Interviewer: A loop tyrosine stands out at this site, with both binder helices lying against it. The target is the 3'-dehydrocarminate deglycosidase beta subunit from Microbacterium sp., with this sequence: MFRERIIVQDSLVADESGSAFRIRLPWYRALPLSTIEELSVTVDGTAFDPARLRIAVNDGEWALAEAQLRTDDVWFVLDDATVRLPGLVLDAGAHEVQATLSMRIPYLPVAGKPLSMAETDQKRMDVKELTA

The starting design is a 78-residue minibinder: GKREMYRKFEKVLDNFFQKAEALGMPLSKALRIIERLVNSFWSKVDSIYEKYGETPEADRKAEEVLKEYEKLFEEELN

Modelled complex:
């Protein structure tokens, strides 16, 4: 559907404490964070542990499991979310980032269950060092 | 501004889905229409706000695009 829009091109940053990149909601309208069914990240072919993954949006930051409980935090299509990968130290240069994002669409039932939209995006991007 | 135009567009799409479902449109067809029209709407509105900034003139131009897309979605419903 909107898969090629998930990863924000050239958003990869890293320092000695970890790395991060930005993602967009792959849908036409805002959805609560609790509708995230899956967010999986692979960097250079290595899966990052989803239990350590953090997502930041709406001036908040949560572990993925905590974000999946937030019904009052709505993710809007214009608001990039930052995906943080604590402890993943990346060398300078280009890296392959793959993200799979699955959203439940509560108002679109299919066979008596909310539609599940899963999309995978992959971008090759250079690490930009964090300033300051 | 641009954020408000995107929110108005969400309502247009919600209405389209409700009508499409009521008319028995296959979900796969509705999703293809949405993907095509949403991408082009966003592109046009982004260009307007990039060129004119967050100004009343940009709002007027974006509102014209919004009305155009309301008509396009109605045409898809036949």
């Amino acid at each position: 559907m909107f898969r090629e829009r998930i990863i924000v091109q050239d958003s990869l940053v890293a320092d000695e404490s970890g790395s991060a990149f930005r993602i967009r909601l792959p849908w036409y309208r805002a959805l609560p964070l609790s509708t995230i069914e899956e967010l999986s990240v692979t960097v250079d072919g290595t899966a990052f542990d989803p239990a350590r993954l953090r997502i930041a949006v709406n001036d908040g930051e949560w572990a993925l499991a905590e974000a999946q409980l937030r019904t009052d935090d709505v993710w809007f299509v214009l608001d990039d979310a930052t995906v943080r990968l604590p402890g993943l130290v990346l060398d300078a240069g280009a890296h392959e980032v793959q993200a799979t994002l699955s959203m439940r669409i509560p108002y679109l039932p299919v066979a008596g269950k909310p539609l599940s939209m899963a999309e995978t995006d992959q971008k090759r991007m250079d690490v930009k060092e964090l300033t300051a | 501004g641009k954020r408000e135009m995107y929110r108005k567009f969400e309502k247009v799409l919600d209405n389209f889905f409700q009508k499409a479902e009521a008319l028995g449109m296959p979900l796969s067809k509705a999703l293809r229409i949405i993907e095509r029209l949403v991408n082009s709407f966003w592109s046009k509105v982004d260009s307007i706000y990039e060129k004119y900034g967050e100004t009343p003139e940009a709002d007027r131009k974006a509102e014209e695009v919004l009305k155009e897309y309301e008509k396009l979605f109605e045409e898809e419903l036949n």

Designer: That tyrosine is the target's Y28. Every structure and outcome here is computed, and nothing is measured. Each mutant is compared with the baseline, the best design up to that point.

Interviewer: What happens with A to K at binder position 22 and W to E at 42?

Designer: Predicted binding is slightly reduced, so the baseline stays. Binder W42 lies against target F2, R5 and Y28, whereas glutamate forms salt bridges with target R3 and R24. Those may not quite replace the ring's packing. Position 22 makes no lasting target contact either way, but its effect isn't separated.

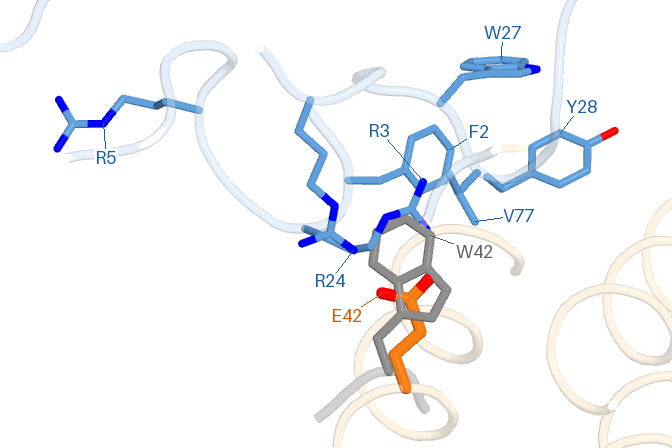
W to E at position 42, with the old side chain gray, the new one orange, and target residues including F2, R3, R24 and Y28 blue. Here and below, any dashes link polar atoms that lie close in one sampled model; some don't hold up in repeat predictions, and the text doesn't count them.

Interviewer: And R to K at position 7, with E to K at 35?

Designer: Predicted binding is essentially unchanged, and neither is kept. Binder K7 rests on target F76 as the arginine does. Binder K35 gains a hydrogen bond to the backbone of target M1 but sits near the positive target R3, so attraction and repulsion may offset each other.

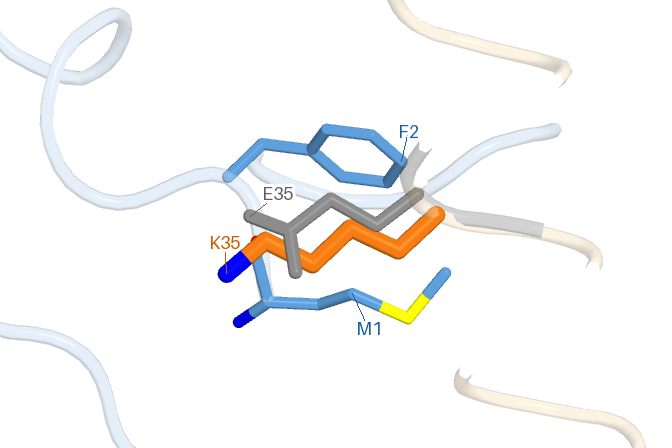
E to K at position 35, beside target M1 and F2.

Interviewer: What about F to L at position 17, again with E to K at 35?

Designer: This mutant ranks slightly better and becomes the baseline. Leucine keeps the contact with target L108 while giving up the phenylalanine's contacts with target W27 and Y28. Binder K35 hydrogen-bonds to the target's M1 backbone and lies against its F2. The smaller side chain at 17 may fit more easily, though the gain belongs to the pair.

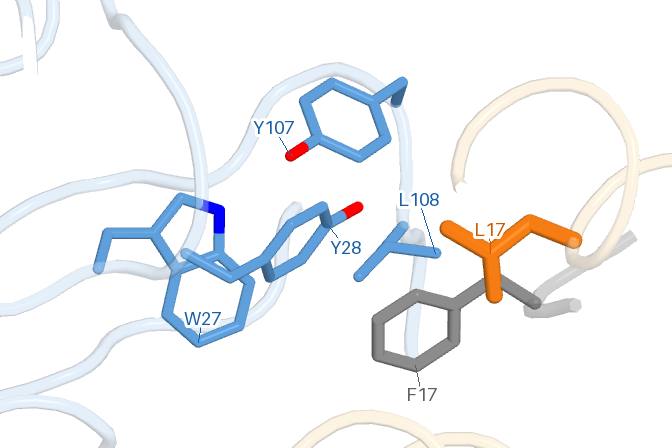
F to L at position 17, among target W27, Y28, Y107 and L108.

Interviewer: How does K to V at position 35 fare?

Designer: Computed binding holds level, and lysine stays. Valine loses the backbone hydrogen bond but touches target M1 and F2, while binder N39 gains a hydrogen bond to the backbone of target R3. The lysine's bond therefore looks replaceable.

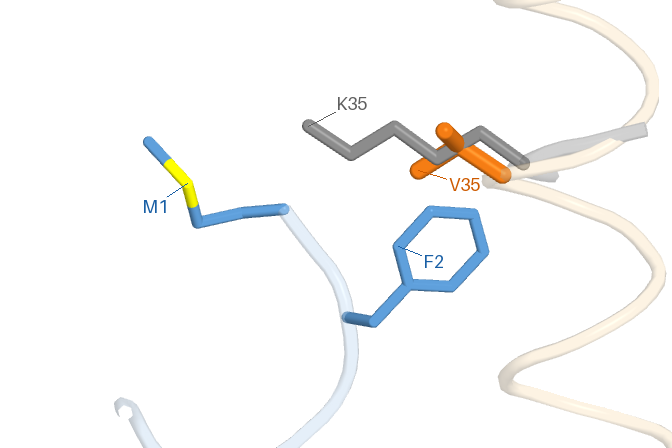
K to V at position 35, next to target M1 and F2.

Interviewer: Take L to I at position 17 and W to E at 42.

Designer: They rank about the same as the baseline, which stands. Isoleucine meets target L108 just as leucine does. Glutamate gives up the tryptophan's packing against target R3 and Y28 and finds no regular partner. The contacts don't explain why that costs so little.

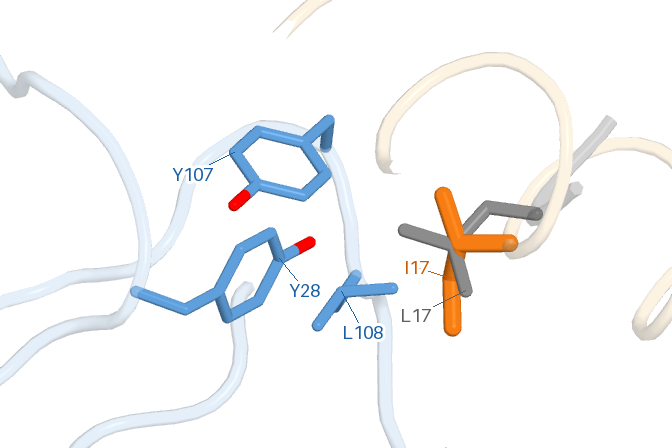
L to I at position 17, near target Y28, Y107 and L108.

Interviewer: What comes of R to M at position 3 and V to Y at 38?

Designer: The pair is predicted to destabilize the complex greatly and is dropped. In the baseline, binder R3 forms a salt bridge with target D79, and binder V38 sits against target Y28. The mutant cannot be placed reliably, so its contacts are unknown. Lost charge pairing or crowding by the larger tyrosine could each contribute.

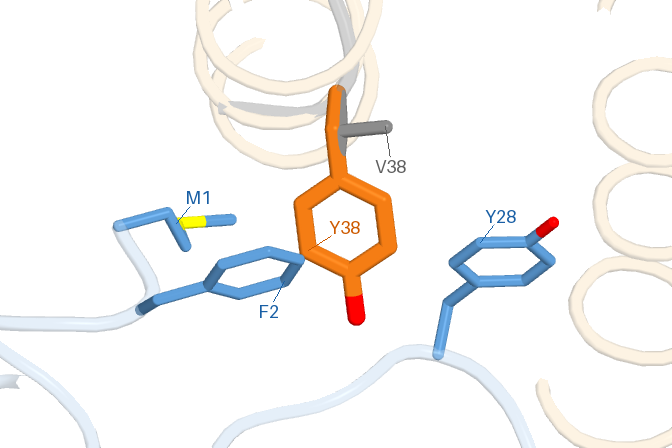
V to Y at position 38, with the old binder laid onto the new pose, near target M1, F2 and Y28.

Interviewer: And L to F at position 17, with W to F at 42?

Designer: Computed binding goes down slightly, leaving the baseline in place. Binder F17 reaches target Y28 as well as L108, and binder F42 keeps the tryptophan's contacts with target R3 and Y28. Binder I34, however, shifts from target Y28 to W27, so the rings may subtly disturb the neighboring packing.

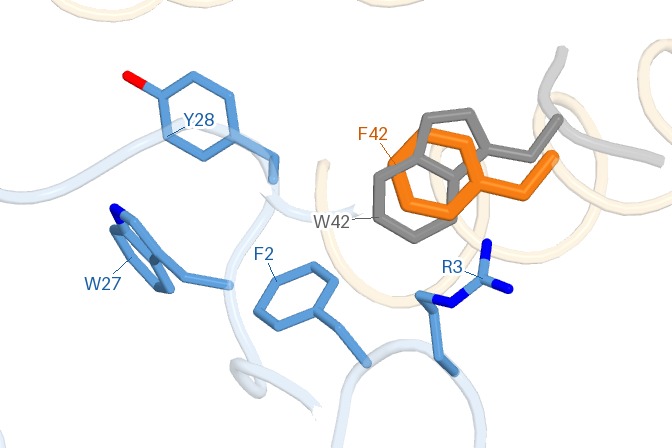
W to F at position 42, among target F2, R3, W27 and Y28.

Interviewer: How about K to F at position 2 and L to R at 27?

Designer: That mutant ranks far worse and is set aside. In the baseline, binder K2 touches target L78 and binder L27 touches target L108. The new arrangement is too uncertain to read. Putting a charge beside a hydrophobic target loop is a plausible cost, but the ring at position 2 could also matter.

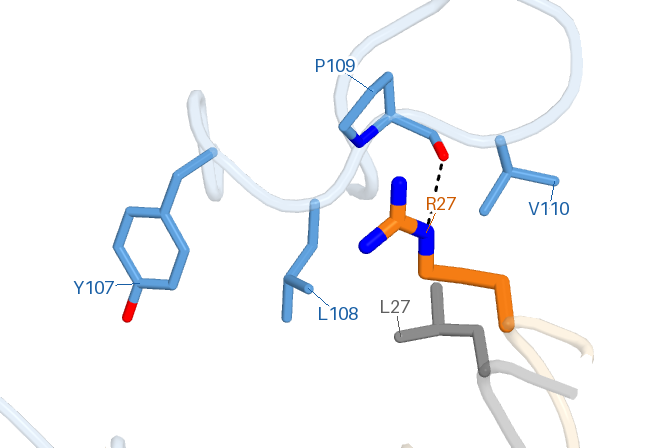
L to R at position 27, by target Y107, L108, P109 and V110.

Interviewer: What do L to W at position 17 and K to W at 35 do?

Designer: They are expected to hurt a great deal, and neither carries forward. Binder W17 still meets target L108. Binder W35 spreads across target M1, F2, W27 and M117 but lacks the lysine's backbone hydrogen bond, and binder E10 loses its salt bridge to target R29. The added bulk may shift the helices out of register.

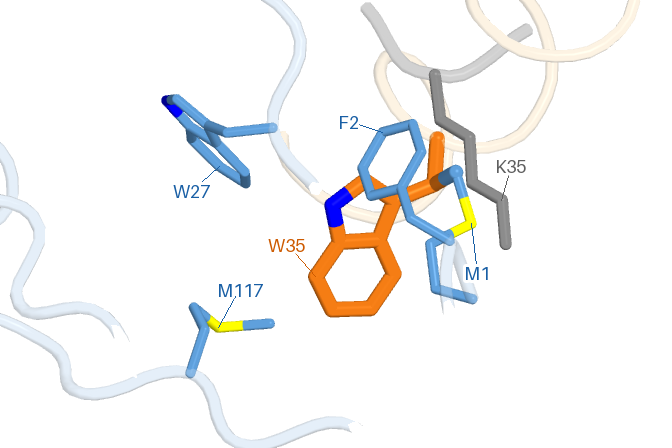
K to W at position 35, with target M1, F2, W27 and M117.

Interviewer: And R to K at position 7 by itself?

Designer: Predicted binding is slightly improved, making this the baseline. Both side chains are positive and both lie against target F76, so the contacts offer no clear reason. The same change sits in an earlier neutral pair, which suggests that a small effect can depend on its surroundings.

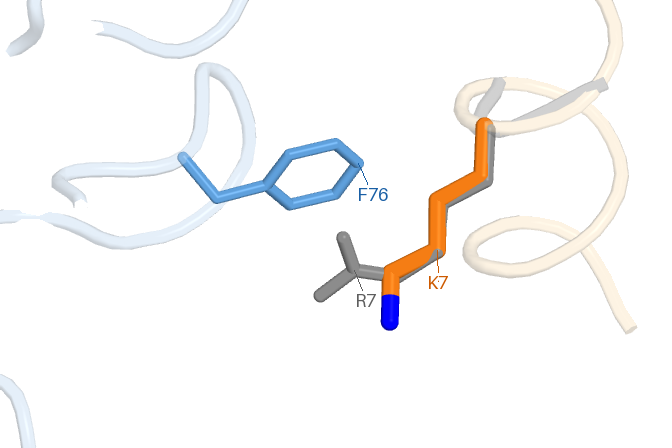
R to K at position 7, beside target F76.

Interviewer: What about R to N at position 3?

Designer: Computed binding goes down sharply, so arginine stays. Binder R3 lies along target F76 and pairs with target D79, while the short, neutral asparagine only touches target L78. Binder Y6 and K7 also lose target F76, and the salt bridge from binder E10 to target R29 disappears. The arginine's reach and charge probably help seat the first helix.

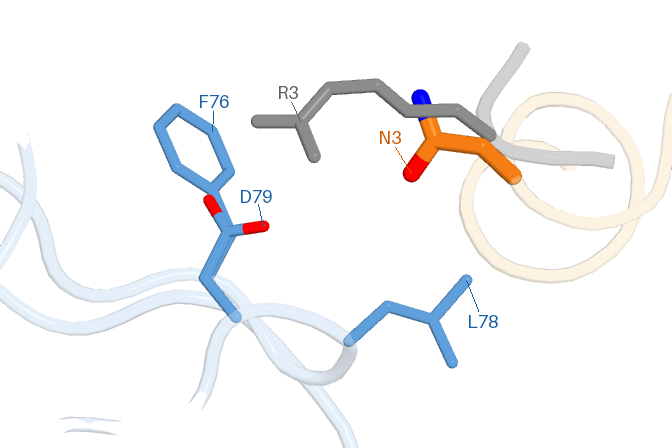
R to N at position 3, near target F76, L78 and D79.

Interviewer: Consider D to K at position 14 with W to I at 42.

Designer: Predicted binding is greatly reduced, and the baseline holds. There, binder D14 forms a salt bridge with target R29, and binder W42 contacts target Y28 and V77. No dependable pose emerges for the mutant. Lysine facing arginine is the likelier problem, since other replacements at 42 cost little, but it isn't isolated.

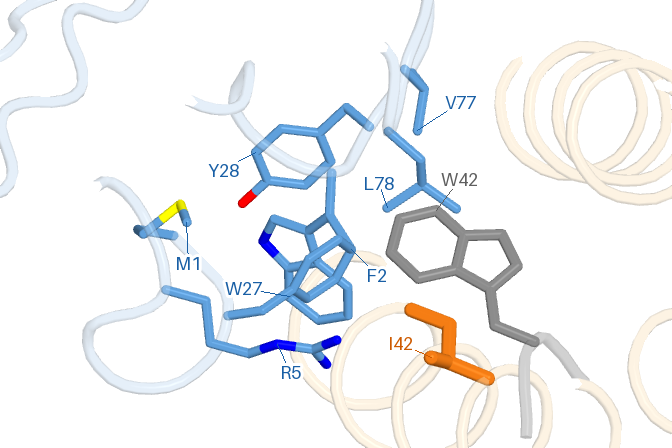
W to I at position 42, with target residues including F2, R5, Y28 and V77.

Interviewer: How does K to Y at position 2 compare?

Designer: It ranks worse, so lysine remains. Either residue touches target L78. Elsewhere, binder Y6 loses target F76 and binder L17 loses target L108, although binder D14 gains a hydrogen bond to target Y28. These mixed shifts leave the cause unclear, though a flexible, positive side chain may suit a spot near target D79.

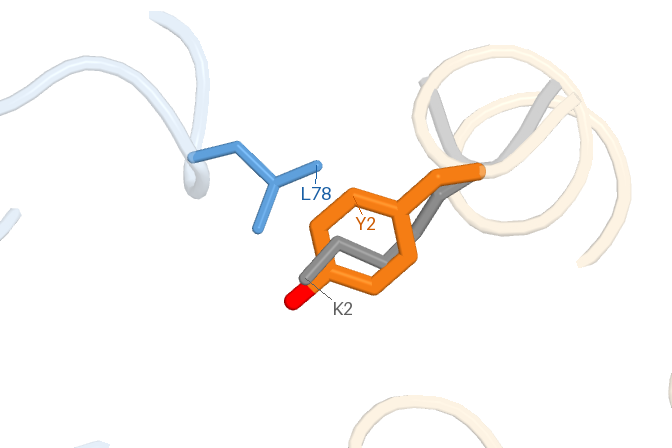
K to Y at position 2, against target L78.

Interviewer: And L to V at position 13, with K to L at 44?

Designer: Together they are predicted to stabilize the complex, and both enter the baseline. Valine keeps the contact with target Y28, and the neighboring binder D14 now hydrogen-bonds to that tyrosine and nestles against it and target R29. A smaller residue at 13 may let the helix settle closer. Position 44 has no persistent target contact before or after, but leucine could act through the binder's own fold, so the credit can't be assigned.

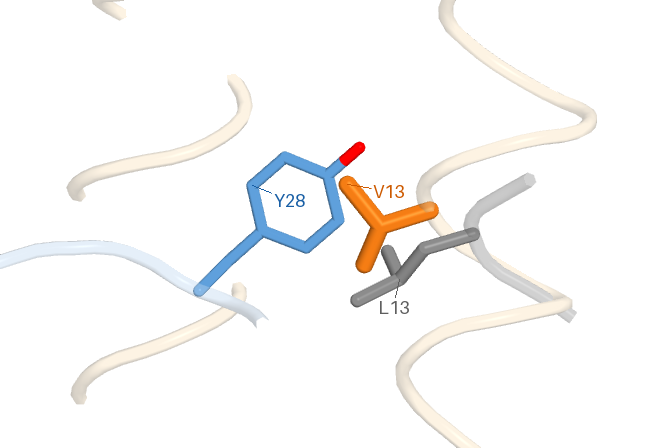
L to V at position 13, beside target Y28.

Interviewer: What follows from Y to L at position 6?

Designer: It is expected to hurt slightly and isn't kept. Tyrosine covers target V77 and L78, while leucine reaches only L78, and binder W42 loses target V77 too. The broader ring seems to span this loop better.

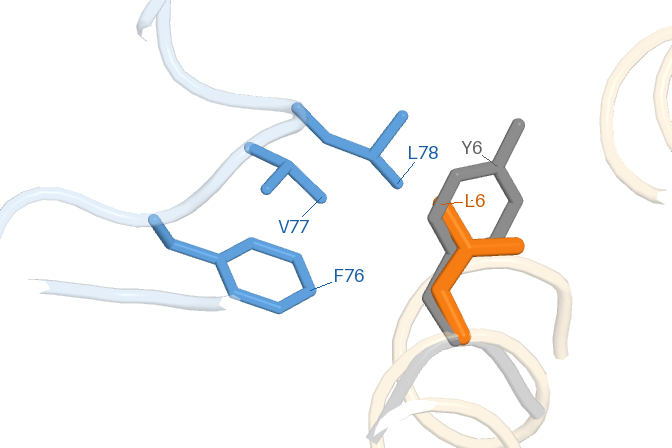
Y to L at position 6, along target F76, V77 and L78.

Interviewer: And L to W at position 17, with L to Y at 27?

Designer: Computed binding goes down, so both leucines stay. Binder W17 keeps target Y28 and L108, adding contact with target W27 and a hydrogen bond to Y28. Binder Y27 presses on target V110 and L115, which leucine only grazes. Yet binder L31 and I34 lose target M1, and binder D14 loses its packing against target Y28. The large rings may gain their contacts at their neighbors' expense.

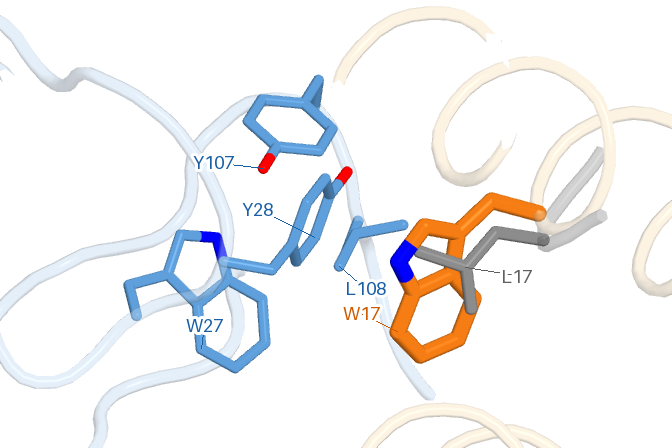
L to W at position 17, among target W27, Y28, Y107 and L108.

Interviewer: Which design ranks best overall?

Designer: The one carrying R to K at position 7, L to V at 13, F to L at 17, E to K at 35 and K to L at 44. It ranks far better than the start, and its interface is predicted with confidence. Its sequence is: GKREMYKKFEKVVDNFLQKAEALGMPLSKALRIIKRLVNSFWSLVDSIYEKYGETPEADRKAEEVLKEYEKLFEEELN

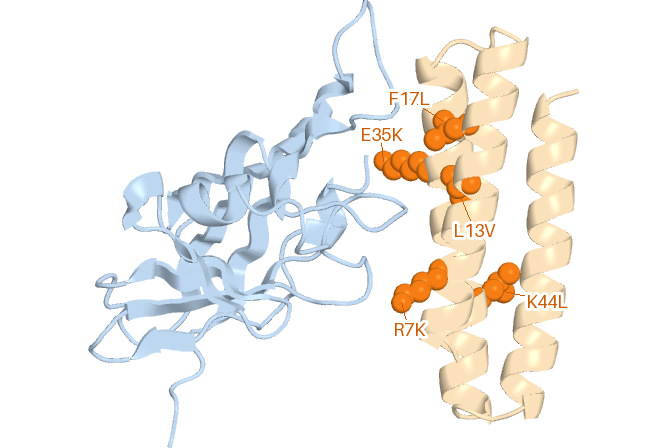
The whole final complex, with the target pale blue, the binder pale orange and the side chains that differ from the start as orange spheres.

Interviewer: So what does this target want from a binder?

Designer: The predictions favor modest hydrophobic side chains around target Y28, supplied by binder V13, L17, I34 and V38, with complementary charges alongside. Binder R3, paired with target D79, has the strongest support from an isolated change. Acidic binder E10 and D14 face target R29, and D14 also hydrogen-bonds to Y28. Along the target loop from F76 to L78, the preference is for lysines at binder positions 2 and 7 and tyrosine at 6.

Near the target's N terminus there is more latitude. Binder position 35 takes lysine or valine, and W42 packs broadly but can sometimes be replaced at little predicted cost. The predictions argue against asparagine at binder position 3 and an aromatic ring at 2. Less certainly, because those changes come in pairs, they disfavor a positive charge at 14 or 27, tryptophan at 17 or 35, and tyrosine at 27 or 38.